# Designing a minibinder for an AbrB/MazE/SpoVT family protein

The target is an AbrB/MazE/SpoVT family DNA-binding domain-containing protein from Bacteroidales.

Target sequence: MKSILPNSRKHDISFHASGKIDISAHIARKLSLAPGDVIDIVQEYGEMYLYVKLRSGNYVGRHDGRVWATANGKGTFRTCSKALATAMLVAAGVNGRLRCPCGTEIERDNTKYITIIYRCSL

Starting minibinder: SYVEEAARYIAEHEIKAAALGISEDDEFQIAAYLMDNGTEEELREFIRLIREGSAEELRAFLERILRKIRAQ

Predicted complex (target, then binder):
């Protein structure tokens, strides 16, 4: 099924060399992100999948990829993960910053995954 | 724990960076540091200042965190 708006490229998630990862409101809604959730990215057969690894609440300890809501009030989220950001930048072969659209949702074992289209440049 | 409590304050925007004259980029660095690497003492002080500190005291604390980050 293809979007009626086929020519729009959206910056659904971005990765920076600093470790900064920005998640659009669009993707946050698809994942039902809440402040304090932990996101992760897994690779399978050359594809990169974004998902929520831990839901917020009483999870103990530190987790790479814990998100916070941004101050703009528009439903965007941010996290810091040097490991995830570097892995995506290396996979895409770019320096500094990578802005990706995301693909369709896939559900497996009651977990929603969203593909990250990382080989797409402007 | 202090880690979870600090993360909750950060996740819910308790750092009022604009009101403290702290740039968005510096706010990111502070949030990332406290979430990922803040010592128990730093997290305890952060939580105390969020709850009951003055804006001046909180800003001074955050500037000290920034200096530490920049020294690394």
């Amino acid at each position: 099924m293809k979007s009626i708006l086929p020519n729009s490229r959206k910056h659904d998630i971005s990765f920076h060399a600093s470790g900064k990862i920005d998640i659009s409101a669009h993707i946050a809604r698809k994942l039902s992100l809440a402040p304090g959730d932990v996101i992760d990215i897994v690779q399978e057969y050359g594809e990169m999948y974004l998902y929520v690894k831990l839901r917020s609440g009483n999870y103990v300890g530190r987790h790479d990829g814990r998100v916070w809501a941004t101050a703009n009030g528009k439903g965007t989220f941010r996290t810091c993960s040097k490991a995830l950001a570097t892995a995506m930048l290396v996979a895409a072969g770019v320096n500094g910053r990578l802005r990706c659209p995301c693909g369709t949702e896939i559900e497996r074992d009651n977990t929603k995954y969203i593909t990250i289209i990382y080989r797409c440049s402007l | 724990s202090y880690v979870e409590e600090a993360a909750r304050y950060i996740a819910e925007h308790e750092i009022k960076a604009a009101a403290l004259g702290i740039s968005e980029d510096d706010e990111f660095q502070i949030a990332a540091y406290l979430m990922d690497n803040g010592t128990e003492e730093e997290l305890r002080e952060f939580i105390r200042l969020i709850r009951e500190g003055s804006a001046e005291e909180l800003r001074a604390f955050l500037e000290r965190i920034l200096r530490k980050i920049r020294a690394q």

All structures and binding effects described here are computed estimates, which only experiments could confirm.

## The binder's first and third helices

In this binder, R8->E was predicted to reduce binding sharply. R8, on the first helix, had no steady contact with the target, yet the glutamate variant could not be placed on the target with any confidence. No lost contact explained the drop. The starting design remained the reference, meaning the best design so far, on which each new variant was built.

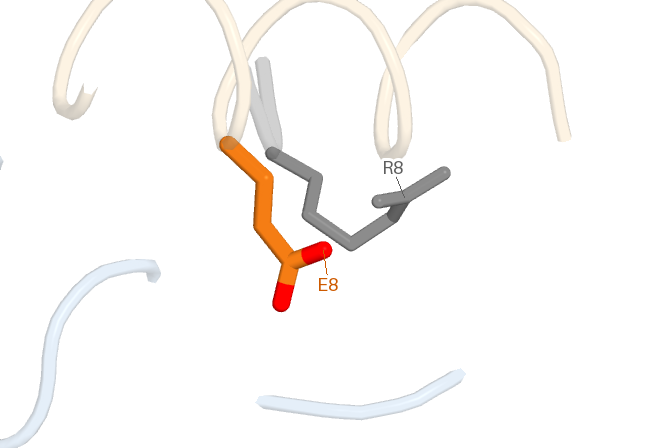
R8->E laid onto the earlier design's pose, with the old side chain gray and the new one orange; target residues, blue in these close-ups, are too distant to be drawn. Each close-up shows one of several predicted models, with close polar atoms joined by dashes; only those that persist from model to model count as bonds in the text.

In terms of predicted binding, E42->D was an improvement over the reference. Neither side chain at this third-helix position touched the target steadily, but the binder's pose shifted. Its V3 moved from the target's R62 to R66, and its A7 and R8 took over from A11 against the target's P35, while its E4 left the target's V60. Any benefit of the shorter acid was presumably indirect. D42 was carried forward.

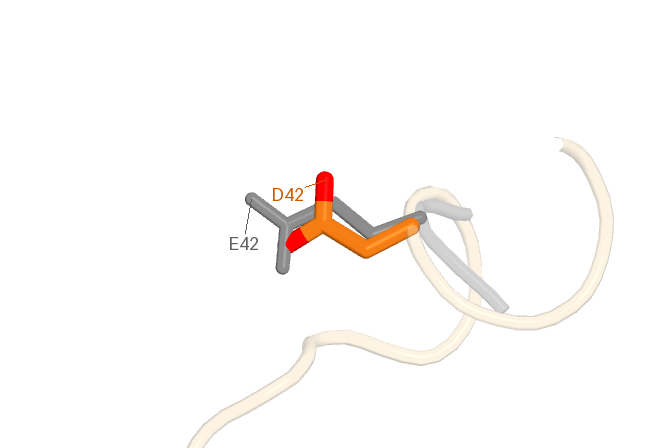
E42->D, with the old binder laid onto the new pose and no target residue close enough to be drawn.

## The second helix against the target's W68

Against the reference, the M35->F variant lost heavily on predicted affinity. The binder's M35 had rested against R66 and W68, two strand residues of the target, and phenylalanine left no credible pose. Methionine can bend to follow a surface, so a rigid ring may have been too awkward for this space.

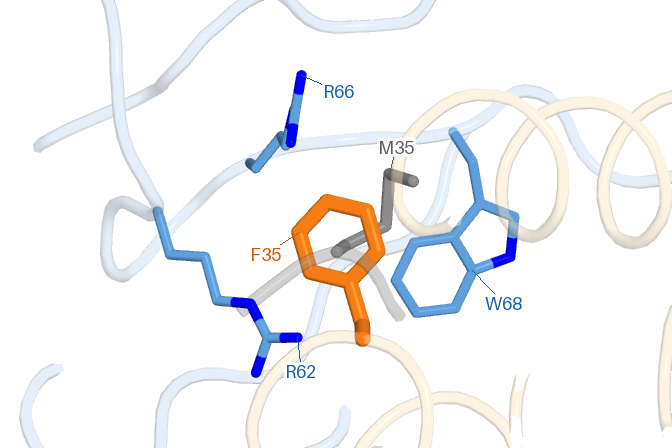
M35->F beside the target's R62, R66 and W68.

With F28->L, modelled binding held steady. The binder's F28 had lain against the target's K20, W68, R78 and C80, and leucine kept all of these but R78. Elsewhere, the binder's E14 gained a hydrogen bond to the target's W68, and its D36 met the target's H63. A nonpolar side chain without a ring seemed sufficient here, but with no gain, F28 stayed.

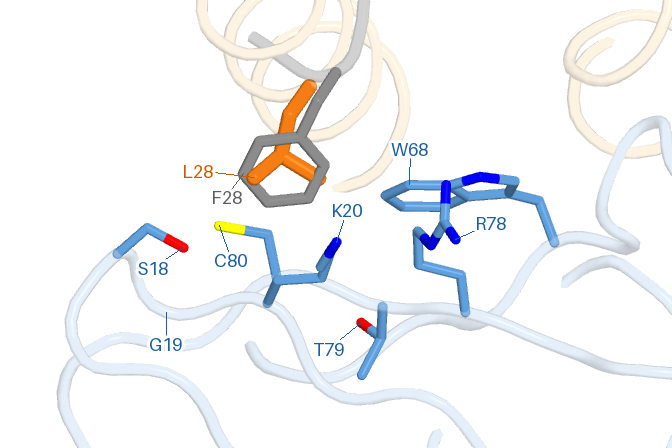
F28->L among target residues including K20, W68, R78 and C80.

## The face of the first helix

A7->E was predicted to make the binder less potent than the reference. The binder's A7 had sat against the target's P35, whereas glutamate formed salt bridges with the target's R62 and R66. The pose shifted, and the binder's V3, R8 and I10 lost their hold on the target's R66, P35 and W68, respectively. The new charge pairs apparently did not repay the packing they displaced.

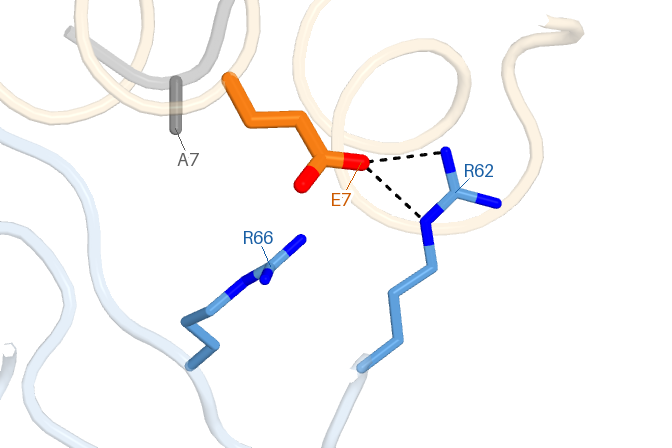
A7->E with the target's R62 and R66, the old binder laid onto the new pose.

I10->L seemed, in the prediction, to help binding a great deal. Both side chains packed against the target's W68. With leucine, the binder's V3 also regained the target's R62, and its E4 hydrogen-bonded to the backbone of the target's G57. Leucine branches farther from the backbone than isoleucine and is more comfortable in a helix, which may have seated the helix better against the tryptophan. This variant became the reference.

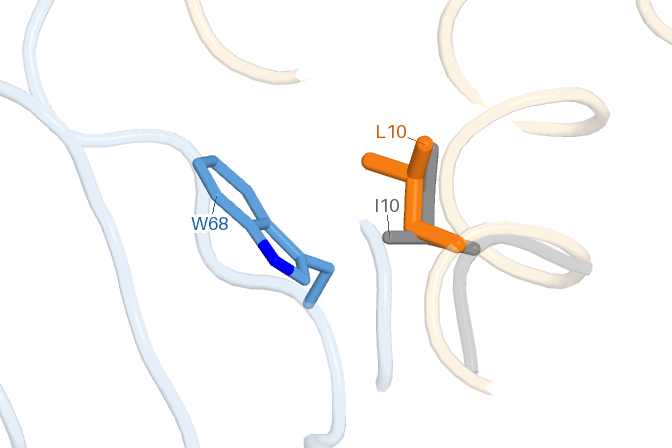
I10->L next to the target's W68.

## The target's strands and neighboring loops

In this binder, F28->H greatly reduced predicted binding. The phenylalanine's contacts with the target's K20, W68, R78 and C80 gave way to a complex with no reliable pose. Histidine keeps a ring but is much more polar. Since leucine had been tolerated, this patch probably depends more on nonpolar character than on ring shape.

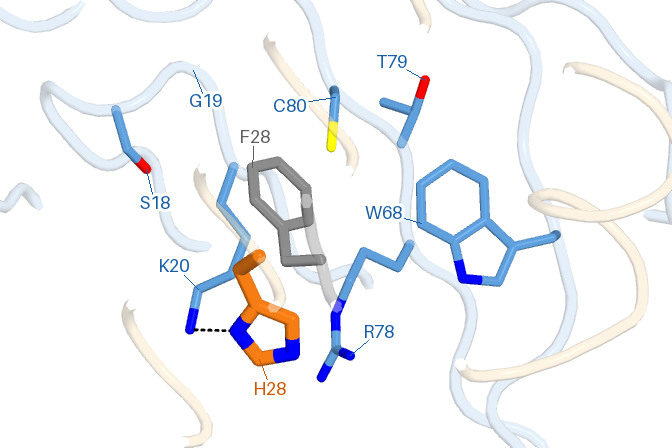
F28->H among target residues including K20, W68, R78 and C80.

For computed binding, E14->I was a large step backward from the reference. The binder's E14, on the first helix, had touched the target's loop residue A71 and hydrogen-bonded to its backbone. Isoleucine gave up that bond and packed against the target's T70 and A71. The bond alone need not account for the loss, as a bulky side chain branching close to the helix may simply fit poorly beside this loop.

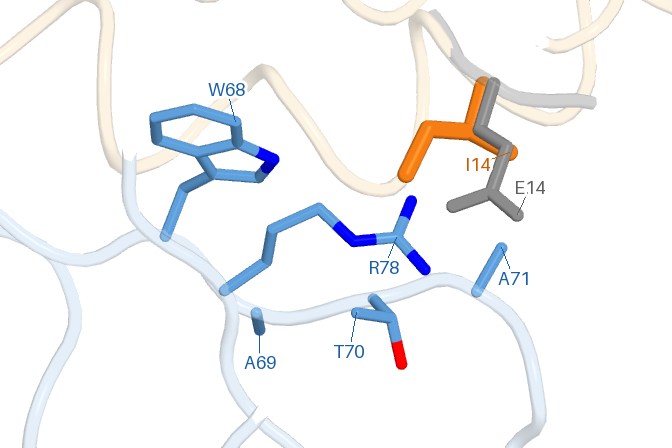
E14->I near the target's W68, A69, T70, A71 and R78.

The D36->N variant beat the reference on predicted affinity. The binder's D36, on the second helix, had made a backbone hydrogen bond to the target's R62, but its negative charge lay close to that of the target's D64. Asparagine packed against the target's H63, paired with it backbone to backbone, and hydrogen-bonded to the backbones of the target's R66 and C80.

The binder's A7 also gained packing on the target's W68 and a backbone bond to A69, and its E4 reached the target's P35, although links to the target's R62 and G57 were lost. The likely explanation is that the amide removed a repulsion and supplied a hydrogen bond donor, with almost no change in size. N36 joined D42 and L10 in the reference.

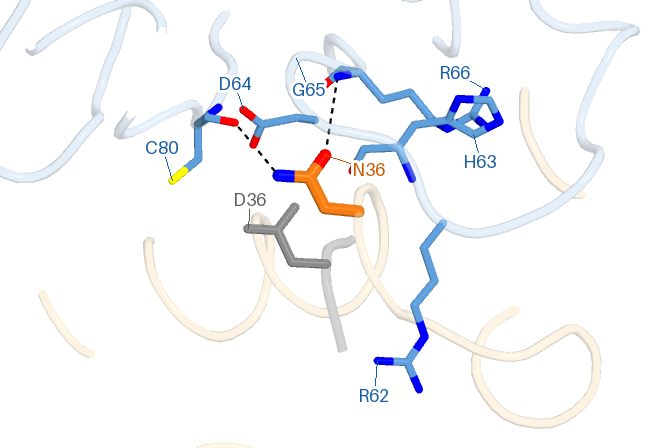
D36->N beside target residues including R62, H63, D64, R66 and C80.

## Where the second helix meets W68 and C80

With A31->E, modelled binding deteriorated badly. The binder's A31 had packed against the target's W68, and glutamate kept that contact while adding a hydrogen bond to it. However, the binder's A7 lost both W68 and its backbone bond to the target's A69, and its E4 moved from the target's P35 to S56. A long, charged side chain in a spot that had held only a methyl group probably disturbed the fit around the tryptophan.

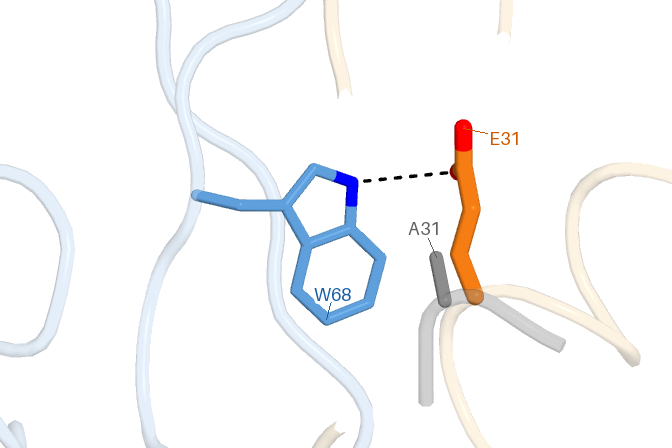
A31->E against the target's W68.

A32->I was expected to leave the binder less potent than the reference. Like the alanine, isoleucine touched the target's C80. But the binder's N36, one helical turn away, lost its packing on the target's H63 and its bond to the C80 backbone. New contacts from the binder's S1 and E4 to the target's Y59 and S56 evidently did not compensate. The extra bulk may have held the helix too far out.

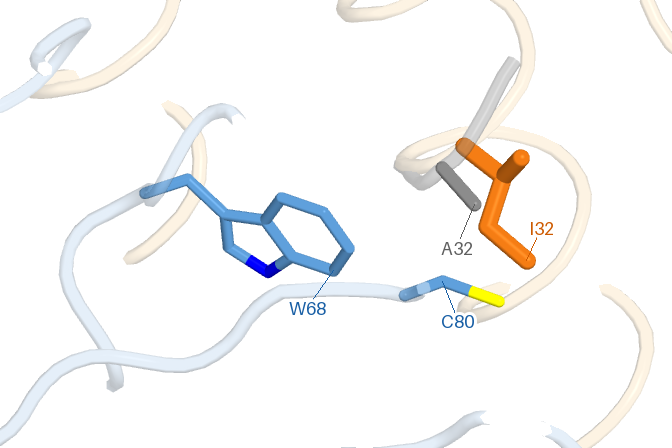
A32->I with the target's W68 and C80.

## Along the edge of the first helix

E14->A seemed not to matter for predicted binding. Alanine only grazed the target's A71 and could not make the glutamate's hydrogen bond to its backbone. That bond therefore looked dispensable, suggesting that the earlier trouble with isoleucine came from its shape or bulk. The reference kept E14.

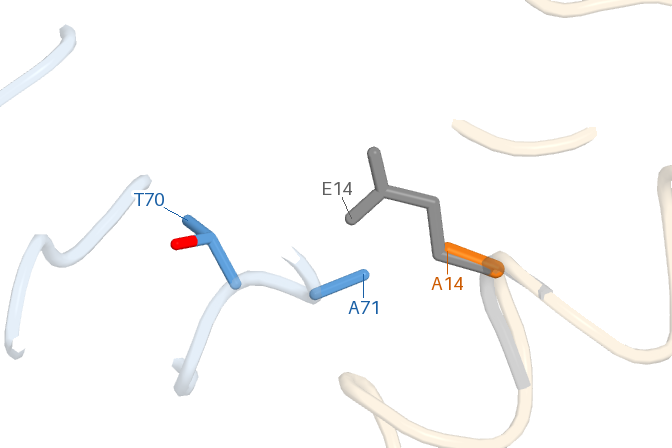
E14->A near the target's T70 and A71.

In this binder, E4->Q did not appreciably alter computed binding. The glutamate had leaned on the target's P35, while glutamine just brushed the target's A34 and P35. Neither the negative charge nor firm packing appeared important at this position, and E4 was retained.

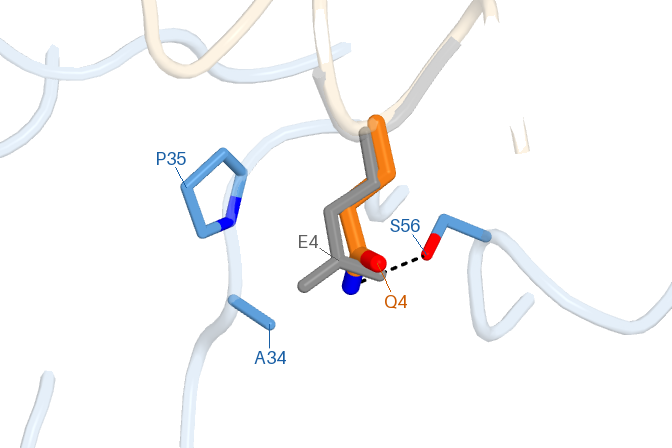
E4->Q near the target's A34, P35 and S56.

In terms of predicted binding, Y2->F was neither a gain nor a loss. The binder's Y2 had no lasting contact with the target, and removing its hydroxyl gave a ring that packed against the target's V60. This peripheral contact seemed to add little, so Y2 stayed.

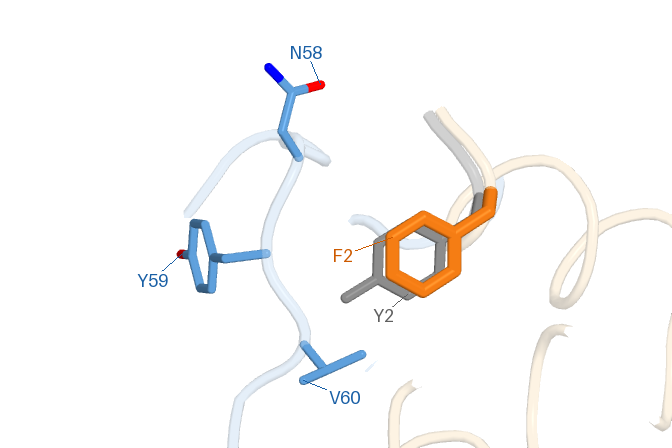
Y2->F near the target's N58, Y59 and V60.

Against the current reference, the R8->E variant tied on predicted affinity. The binder's R8 now rested on the target's P35, and glutamate did the same. This replacement had been very damaging in the starting design, so its effect depended on the rest of the binder. Perhaps D42, L10 and N36 together had made the pose more tolerant, though no variant showed which of them mattered. R8 was kept.

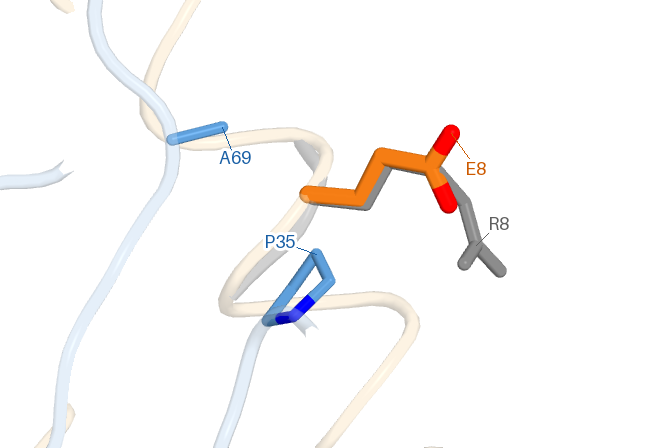
R8->E beside the target's P35 and A69.

## The second helix beside C80 and R66

With A32->M, modelled binding fell below that of the reference. Methionine still touched the target's C80, but the pose shifted. The binder's A7 lost the target's P35 and W68, and its E4 moved from P35 to the target's S56 and G57. A flexible side chain and a branched one had now both fared worse than alanine, pointing to size as the problem.

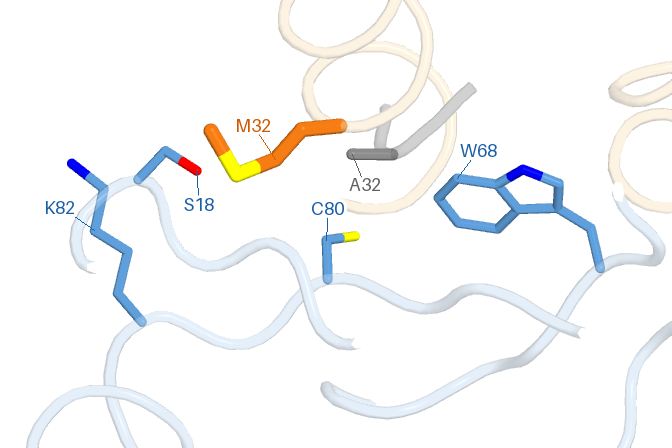
A32->M among the target's S18, W68, C80 and K82.

M35->N was predicted to make the binder far less potent. The binder's M35 had packed against the target's R66 and W68, with a backbone hydrogen bond to R66. Asparagine kept that bond and the W68 contact, but traded packing on R66 for hydrogen bonds to its side chain and backbone. The pose shifted, and the binder's A7 lost the target's W68 and A69. The short side chain may have satisfied its bonds only by pulling the binder out of position.

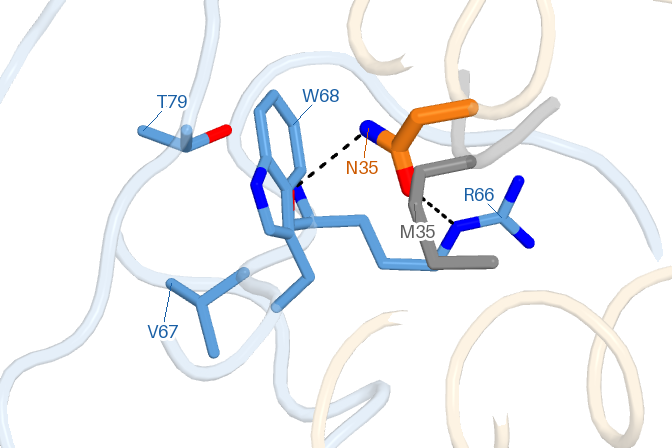
M35->N beside the target's R66, V67, W68 and T79.

M35->Q seemed to make little difference to predicted binding. Glutamine packed against the target's W68, hydrogen-bonded to R66, and made backbone bonds to R62 and R66. The binder's A7 lost packing on the target's P35 and W68 but, unlike with asparagine, kept its backbone bond to A69. Glutamine resembles methionine in length and flexibility, which suggests that reach matters more here than polarity. M35 remained in place.

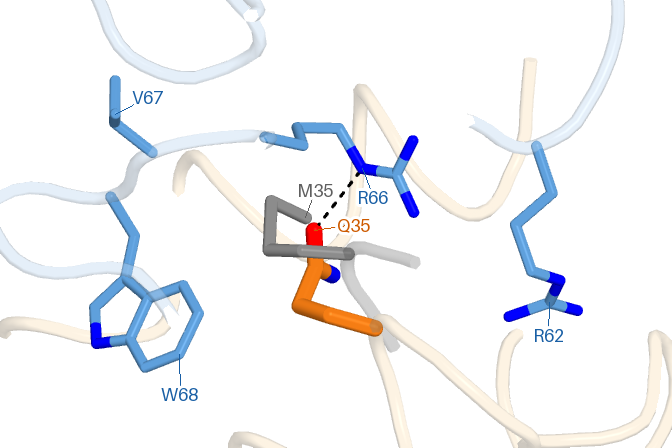
M35->Q beside the target's R62, R66, V67 and W68.

## The complete interface

The best design overall carried E42->D, I10->L and D36->N. It had a confidently modelled interface and was predicted to bind far better than the starting design.

Final minibinder: SYVEEAARYLAEHEIKAAALGISEDDEFQIAAYLMNNGTEEDLREFIRLIREGSAEELRAFLERILRKIRAQ

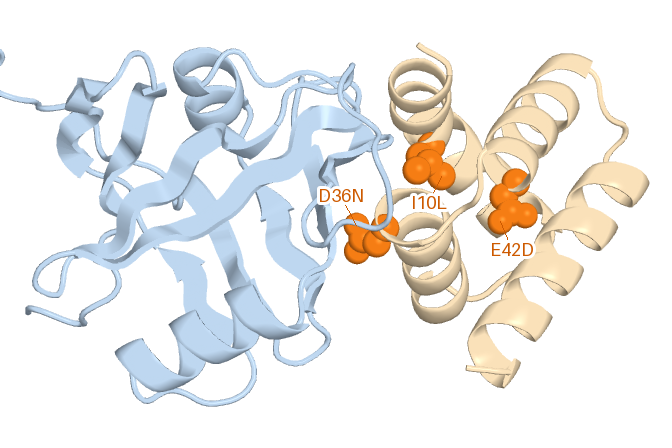
The whole final complex, with the target pale blue, the binder pale orange and the side chains that differ from the start as orange spheres.

The predictions favor a binder that surrounds the target's W68 using positions 7 and 10 on the first helix and 28, 31 and 35 on the second. Leucine is preferred to isoleucine at 10. Position 28 calls for a sizable nonpolar residue, phenylalanine or leucine, and is poorly served by histidine. Position 35 suits a long, flexible side chain such as methionine or glutamine, while the rigid phenylalanine and short asparagine are best avoided.

Alanine is favored at binder positions 7, 31 and 32, where the helices approach the target's P35, W68 and C80. Larger replacements lowered predicted binding even when they added salt bridges or a hydrogen bond. Backbone bonds from the binder's A7 and A11 to the target's A69 accompany this close fit. At 36, near the target's D64, a neutral amide that can bond to the target's backbone is favored over an acid.

The edges allow more freedom: binder positions 2, 4 and, in the improved design, 8 accepted the replacements tried, and 14 accepted alanine but not isoleucine. Aspartate was preferred at 42, for reasons that direct contacts did not reveal. Overall, the predictions reward close packing around the target's W68 and disfavor new contacts that come at its expense.